# Side-chain choices for a nanobody against a PEP-CTERM protein

The target is a PEP-CTERM sorting domain-containing protein from Oxalobacteraceae, possibly a single domain of it. The site consists mostly of strands, with some adjoining loops.

Target sequence: MKKLPILLAGLTMLGSAHATVYQFDFTAKIQEMVEFSPLTFTGGAVASSTLSGSLVSVGDNITGHFSYDTETGLFSSAGGSAMYAAPAAQNSLDASIGGNSIGLSDTTYSSTNVQVANNATMLGGADGFGIANVSANAFASQMMALSFFDKSGQIFNASAMPGELDFSGFNQSSFYYTYSSTATHAMMGANGALTSITVTEVPVPVPEPETYAMLLAGLMALGWKARRR

Starting nanobody: QVQLQESGGGLVQPGGSLRLSCAASGGTSPIYIMSWVRQAPGEGREWVSSIFGWSGATFYADSVKGRFTIARDNVKNTLYLLMDSLKSDDTAVYYCAKYDFSKGGPGIVHWGQGTQVTVSS

Structure prediction before any mutation:
Amino acid sequence: MKKLPILLAGLTMLGSAHATVYQFDFTAKIQEMVEFSPLTFTGGAVASSTLSGSLVSVGDNITGHFSYDTETGLFSSAGGSAMYAAPAAQNSLDASIGGNSIGLSDTTYSSTNVQVANNATMLGGADGFGIANVSANAFASQMMALSFFDKSGQIFNASAMPGELDFSGFNQSSFYYTYSSTATHAMMGANGALTSITVTEVPVPVPEPETYAMLLAGLMALGWKARRR
Amino acid sequence: QVQLQESGGGLVQPGGSLRLSCAASGGTSPIYIMSWVRQAPGEGREWVSSIFGWSGATFYADSVKGRFTIARDNVKNTLYLLMDSLKSDDTAVYYCAKYDFSKGGPGIVHWGQGTQVTVSS
Repeated sequence: MKKLPILLAGLTMLGSAHATVYQFDFTAKIQEMVEFSPLTFTGGAVASSTLSGSLVSVGDNITGHFSYDTETGLFSSAGGSAMYAAPAAQNSLDASIGGNSIGLSDTTYSSTNVQVANNATMLGGADGFGIANVSANAFASQMMALSFFDKSGQIFNASAMPGELDFSGFNQSSFYYTYSSTATHAMMGANGALTSITVTEVPVPVPEPETYAMLLAGLMALGWKARRR
Repeated sequence: QVQLQESGGGLVQPGGSLRLSCAASGGTSPIYIMSWVRQAPGEGREWVSSIFGWSGATFYADSVKGRFTIARDNVKNTLYLLMDSLKSDDTAVYYCAKYDFSKGGPGIVHWGQGTQVTVSS
């Protein structure tokens, strides 16, 4: 019986990969949008906005990808709901609206957190799964999020991080996008209805070709140095 | 009809903490933004923080970022402002505001009556 810790050998090889990461592709469509200017106390529903630097319009298609790591650390819990956010979490959420990526570049902050609700009192006893990215750079802050609910409360039996989810069991799902300018604090918000969600294959890490290149470069440098005398 | 009732203000020493509450009634649309706005005597209104009703996304004025936390309880329909590390400059009447977009077009703003926060040694 060899139970050499394949887990230990896997951890040694893992440098960066976990078998506990689940990945999904999704599509959605923008249904409603608002703009809001807090410094002037004005705002309203809009059909489109350029506040985020690209045109975003009601009816635009959203495509995206998310992943969650079941080993993400617990941040807080109350009332049947738990939030998981660890500093180096392998969670991710990325999206494009109208063919334009909405991720911020040169971020000073970016965090992707997971929320799990089992019969949560804040949700009237519903079950829920949510994933959100909150990010900022020198010019803007934004949030993108997916939320899934089952009002019957029959998806989960605990608020622990779930394994691979069958999202077809949820009876309500939404996409949210919110952007704020750092200079003006002007904001836009959009919500969308999910149109599909599918499981993405989990990639298996392979050794980097750059490792071999650095080794070769190092050998050449040592050879050059050895000839110098 | 949307009605907003603030509570939780009071006198506190510098470095202290307070939690403000805003009980909201009326309005059924999920399309809204709720905000805290403050006004010191003889000054204009200053935006403090906002939360989107859709997503729970939060935003803060630079003067309070890292010290104040806005939060919402959707079941109780109550908005909170958790204020830590209070300074004398935070002394003001704090108002709850709701920007309701349920009718489309320009939003309708609703204001509470305010609650006094005084930070004094």

All structures and shifts in binding described here are computational predictions, not laboratory observations. Each candidate alters the current lead, the best design so far. Residues are numbered sequentially along each chain, without an antibody scheme.

## 1. Pro106 to Asn

Q: Pro106, in the binder's CDR3 loop, only grazes target Gly43 and Gly44. What happens if it becomes Asn?

A: Predicted affinity decreases sharply, and no reliable pose emerges. Proline may shape the loop so that its neighbours, Gly105 and Gly107, can hydrogen-bond to the target backbone.

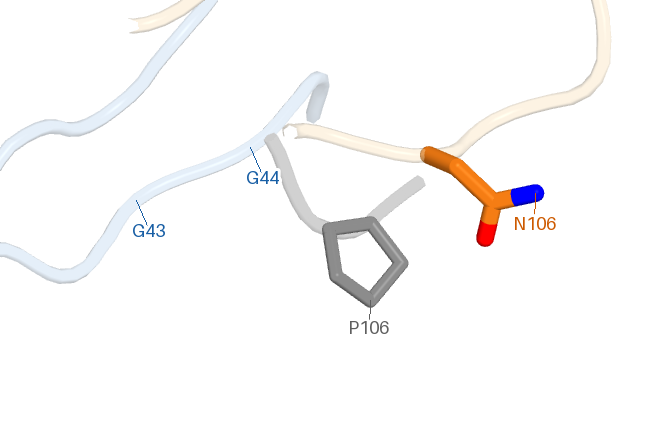
Pro106 to Asn, overlaid on the earlier pose near target Gly43 and Gly44, with the old side chain gray, the new one orange and target residues blue. Only one of the repeated predictions is pictured each time, with dashes for its possible hydrogen bonds; the text counts only contacts that most of the models share.

## 2. Ser55 to Tyr

Q: Ser55 in CDR2 rests against target Tyr176. How does Tyr fare in its place?

A: This candidate is expected to be a weaker binder. The pose shifts, with Tyr55 meeting target Gly130, Ala132 and Ala145 and hydrogen-bonding to Gln115 and Leu146. Binder Phe52 loses target Met187, while Trp54 leaves target Val34 and Tyr176. The ring probably cannot fit the original arrangement.

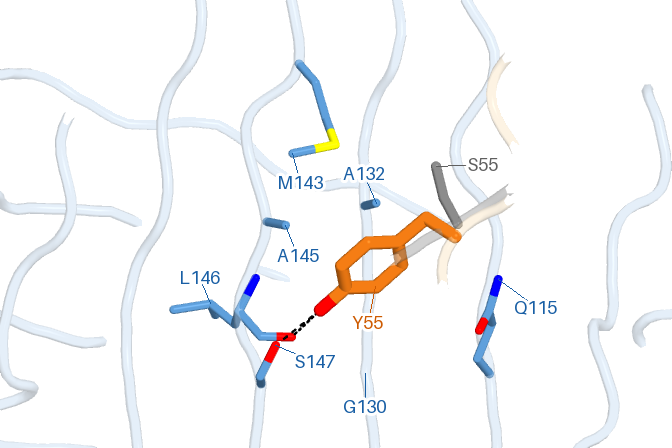
Ser55 to Tyr, with the old binder overlaid on the new pose, near target Gln115, Gly130, Ala132, Ala145 and Leu146.

## 3. Phe52 to Arg

Q: Phe52 in CDR2 lies on target Thr178, Met187 and Gly189. What does Arg do here?

A: A much weaker binder is expected, with no dependable pose. Burying a charge on this largely nonpolar patch is likely costly.

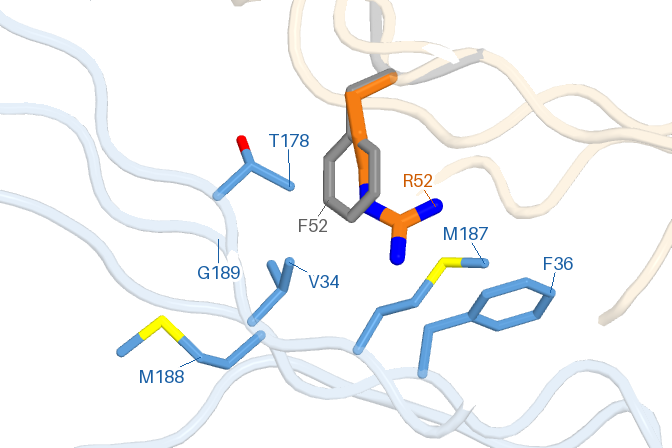
Phe52 to Arg, overlaid on the earlier pose near target Thr178, Met187 and Gly189.

## 4. Trp54 to Asn

Q: Trp54 in CDR2 spans target Glu32, Val34, Tyr176, Gly189, Ala190 and Asn191. What follows a change to Asn?

A: Predicted affinity increases, and this becomes the current lead. Asn54 keeps only target Tyr176, but binder Pro30 now reaches target Glu32, and Ile31 reaches target Val34 and Asn191. The smaller residue seems to let CDR1 settle closer.

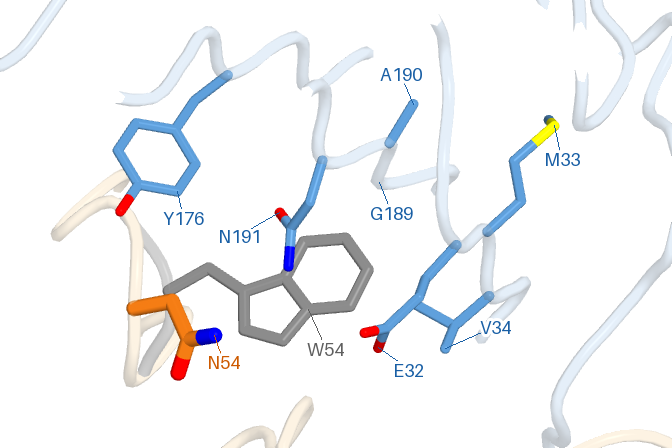
Trp54 to Asn, with target Glu32, Val34, Tyr176 and Asn191.

## 5. Gly105 to Asn

Q: Gly105 in CDR3 shares a backbone-to-backbone hydrogen bond with target Ala45. How does Asn compare?

A: It is expected to make a far weaker binder. Asn105 has no lasting contact with the target. The backbone pairing may need a conformation or close approach that glycine allows.

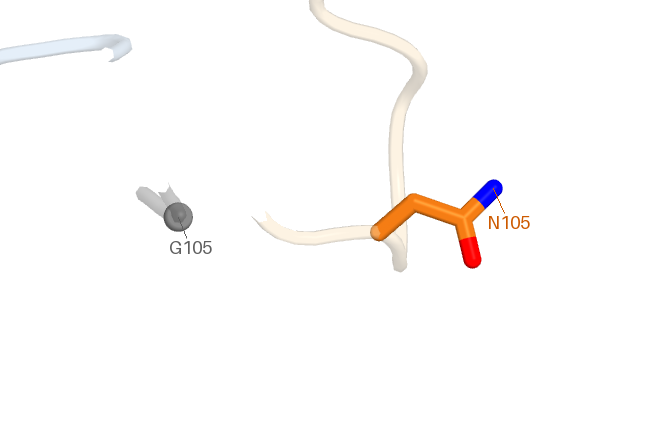
Gly105 to Asn, with the old binder overlaid on the new pose and no target residue near enough to draw.

## 6. Phe52 to Leu

Q: What if binder Phe52, over target Thr178, Met187 and Gly189, becomes Leu?

A: Predicted affinity decreases steeply, and the binder cannot be placed with confidence. Hydrophobicity alone appears insufficient, which points to a role for the flat ring.

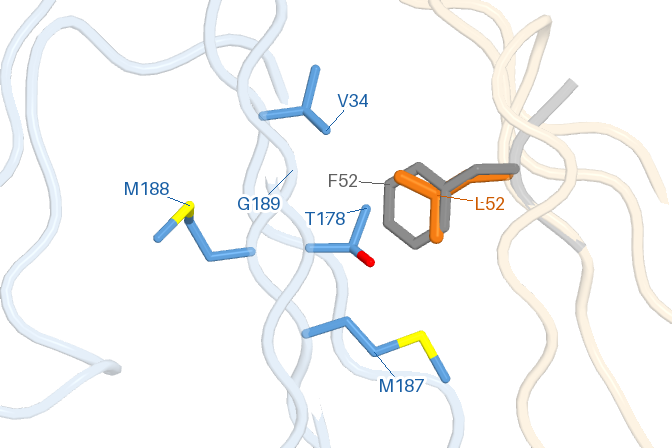
Phe52 to Leu, overlaid on the earlier pose near target Thr178, Met187 and Gly189.

## 7. Phe101 to Trp

Q: Phe101 in CDR3 touches target Val34, Phe36, Gly43 and Gly44. What is the effect of Trp?

A: The candidate is expected to be a weaker binder. Trp101 keeps target Val34 and adds Ala45 but loses the rest, although binder Tyr99 gains a hydrogen bond to the target's Gly44 backbone. The larger ring probably sits less snugly.

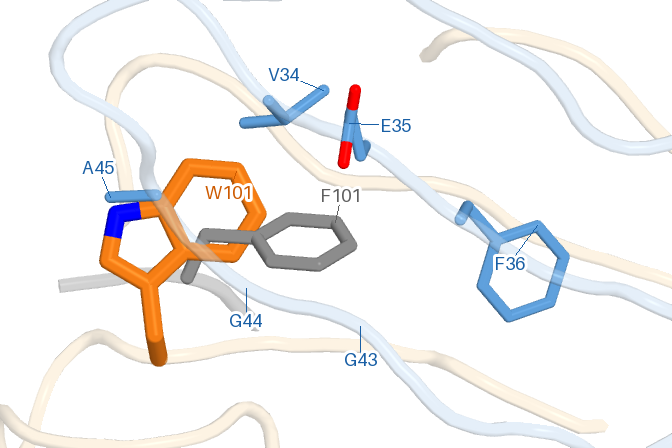
Phe101 to Trp, with target Val34, Phe36, Gly43, Gly44 and Ala45.

## 8. Asn54 to Met

Q: Binder Asn54 sits against target Tyr176. How does Met perform there?

A: Predicted affinity decreases. Met54 still touches Tyr176, and binder Phe52 adds target Met188, but the CDR1 contacts gained in candidate 4 disappear. Like Trp, Met may be bulky enough to hold CDR1 away.

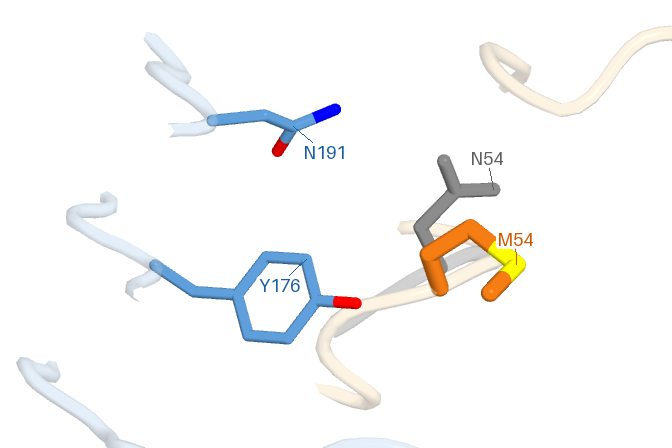
Asn54 to Met, with target Tyr176 and Asn191.

## 9. Phe101 to Met

Q: Suppose binder Phe101, beside target Val34, Phe36, Gly43 and Gly44, becomes Met. What results?

A: A weaker binder is expected. Met101 retains those partners, yet binder Pro30, Ile31 and Trp47 lose target Glu32, Asn191 and Leu39, respectively. Phe may seat the nanobody better than either flexible Met or larger Trp.

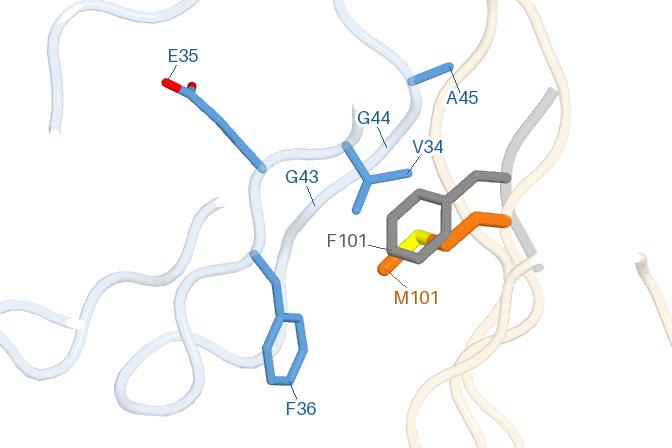
Phe101 to Met, with target Val34, Phe36, Gly43 and Gly44.

## 10. Ile31 to Phe

Q: Ile31 in CDR1 contacts target Glu32, Val34 and Asn191. What does Phe bring?

A: Predicted affinity decreases. Phe31 keeps these contacts and adds target Met33, but binder Pro30 loses target Glu32. The ring may nudge its neighbour out of place.

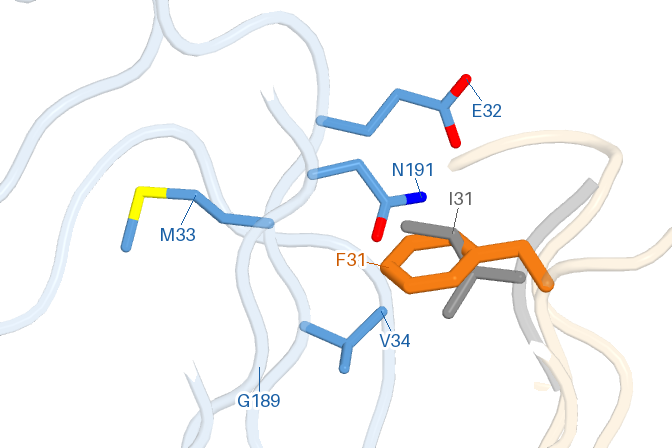
Ile31 to Phe, with target Glu32, Met33, Val34 and Asn191.

## 11. Pro30 to Ser

Q: Pro30 in CDR1 leans on target Glu32. What happens with Ser?

A: This candidate is expected to be a stronger binder and becomes the current lead, retaining Asn54. Ser30 hydrogen-bonds to Glu32. That acidic side chain likely prefers a hydrogen-bond donor, which proline lacks.

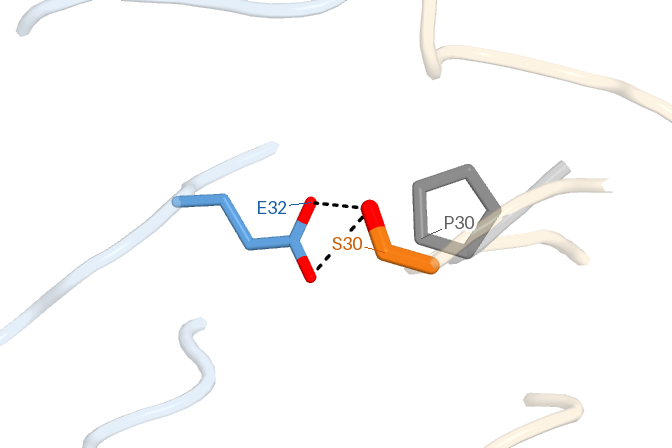
Pro30 to Ser, with target Glu32.

## 12. Phe52 to Ile

Q: How does Ile serve in place of binder Phe52, against target Thr178, Met187 and Gly189?

A: Predicted affinity decreases greatly, leaving the pose uncertain. Arg, Leu and Ile all lack an aromatic ring, suggesting that this patch favors its broad face.

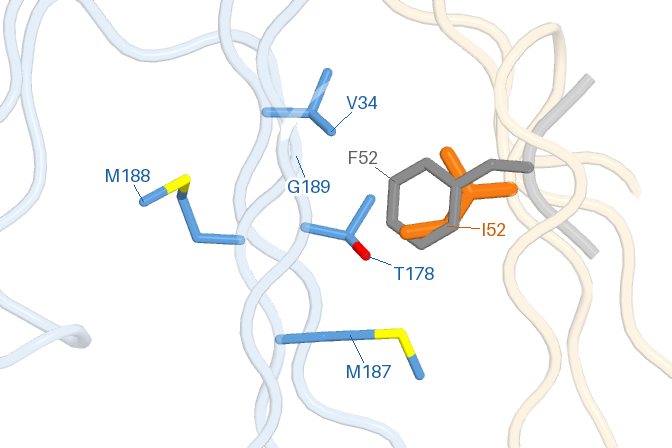
Phe52 to Ile, with target Thr178, Met187 and Gly189.

## 13. Gly56 to Lys

Q: Gly56 in CDR2 just brushes target Leu222 and Gly223. What comes of Lys?

A: Predicted affinity is essentially unchanged, so the current lead stays. Lys56 finds no consistent partner and probably faces solvent. Binder Ser30 gains a backbone hydrogen bond to target Asn191, without evident benefit.

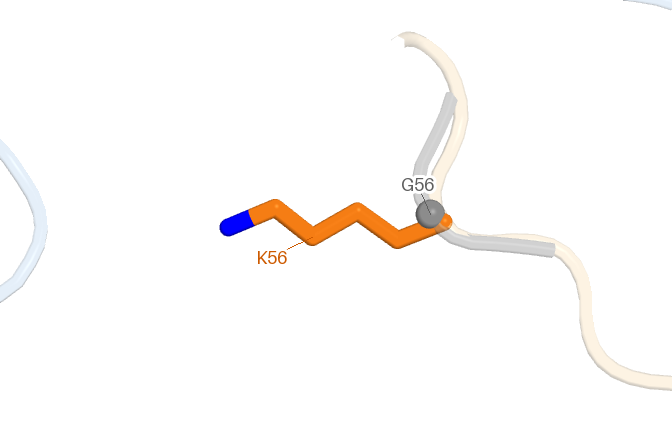
Gly56 to Lys, with no target residue near enough to draw.

## 14. Ala57 to Val

Q: Ala57 in CDR2 meets target Met143 and Thr178. How does Val do?

A: It is expected to give a much weaker binder, and no convincing pose results. The space may be too tight for a branched side chain.

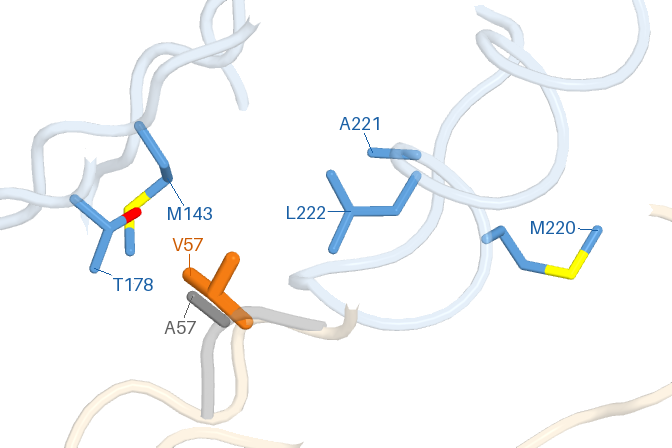
Ala57 to Val, with target residues including Met143 and Thr178.

## 15. Tyr99 to Thr

Q: Tyr99 in CDR3 lies against target Phe36 and Phe41. What follows a change to Thr?

A: Predicted affinity increases, and Thr99 joins Ser30 and Asn54 in the current lead. Thr99 keeps target Phe36, while binder Ser35, Ala97 and Val109 now meet target Phe41. Binder Arg45 loses Phe41, and Phe101 loses target Gly43. Removing the tyrosine ring plausibly lets Phe41 nestle deeper into the nanobody.

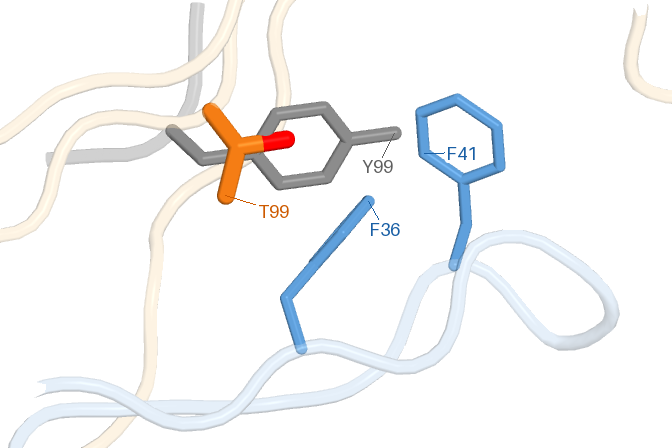
Tyr99 to Thr, with target Phe36 and Phe41.

## 16. Ser50 to Phe

Q: Ser50 in CDR2 makes only glancing contact with target Phe36 and Met187. What does Phe do there?

A: A far weaker binder is expected. Phe50 contacts target Phe36, Pro38 and Met187, but binder Trp47 loses Met187. Crowding is plausible, though the contacts alone do not explain so large a drop.

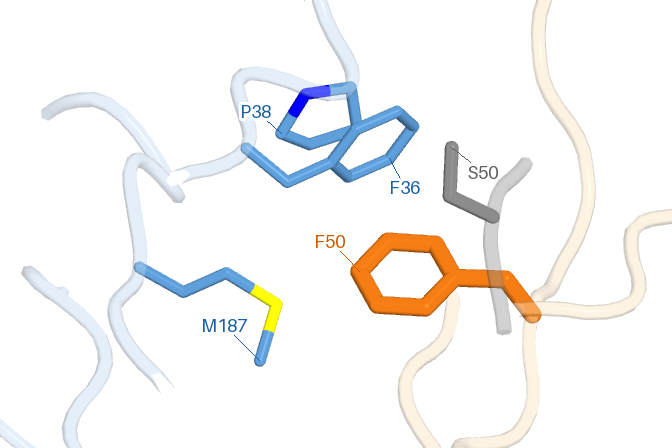
Ser50 to Phe, with target Phe36, Pro38 and Met187.

## The resulting design and what the target favors

Candidate 15 is the best overall, combining Pro30 to Ser, Trp54 to Asn and Tyr99 to Thr. It is expected to be a much stronger binder than the start, and its interface is modelled with confidence.

Final sequence: QVQLQESGGGLVQPGGSLRLSCAASGGTSSIYIMSWVRQAPGEGREWVSSIFGNSGATFYADSVKGRFTIARDNVKNTLYLLMDSLKSDDTAVYYCAKTDFSKGGPGIVHWGQGTQVTVSS

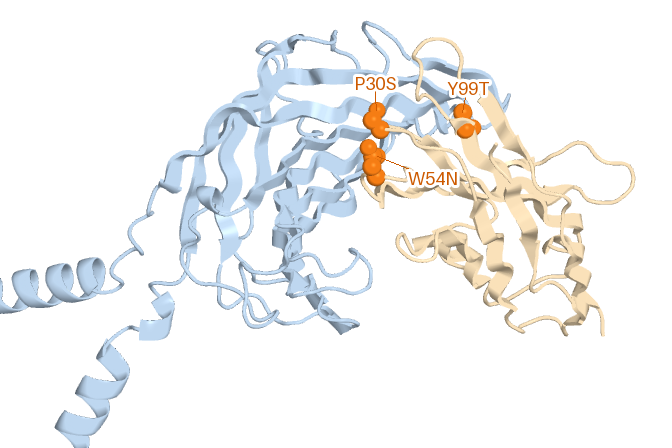
The whole final complex, with the target pale blue, the binder pale orange and side chains that differ from the start as orange spheres.

The predictions favor Phe at binder position 52, over target Thr178, Met187 and Gly189, and at 101, against target Val34 and Phe36. They also favor keeping Gly105 and Pro106, where CDR3 pairs with the target backbone. In CDR1, they prefer a hydrogen-bonding Ser30 for target Glu32, and Ile over Phe at 31.

Compact residues are preferred elsewhere in the binder: Asn54 beside target Tyr176, and Thr99, which seems to leave room for target Phe41. Binder Val37, Trp47, Phe59 and Trp111 also line the interface, though no candidate tests them. The predictions argue against removing the ring at 52, changing Phe101 to Trp or Met, and adding bulk at 50, 54, 55 or 57, even where a larger side chain touches more of the target.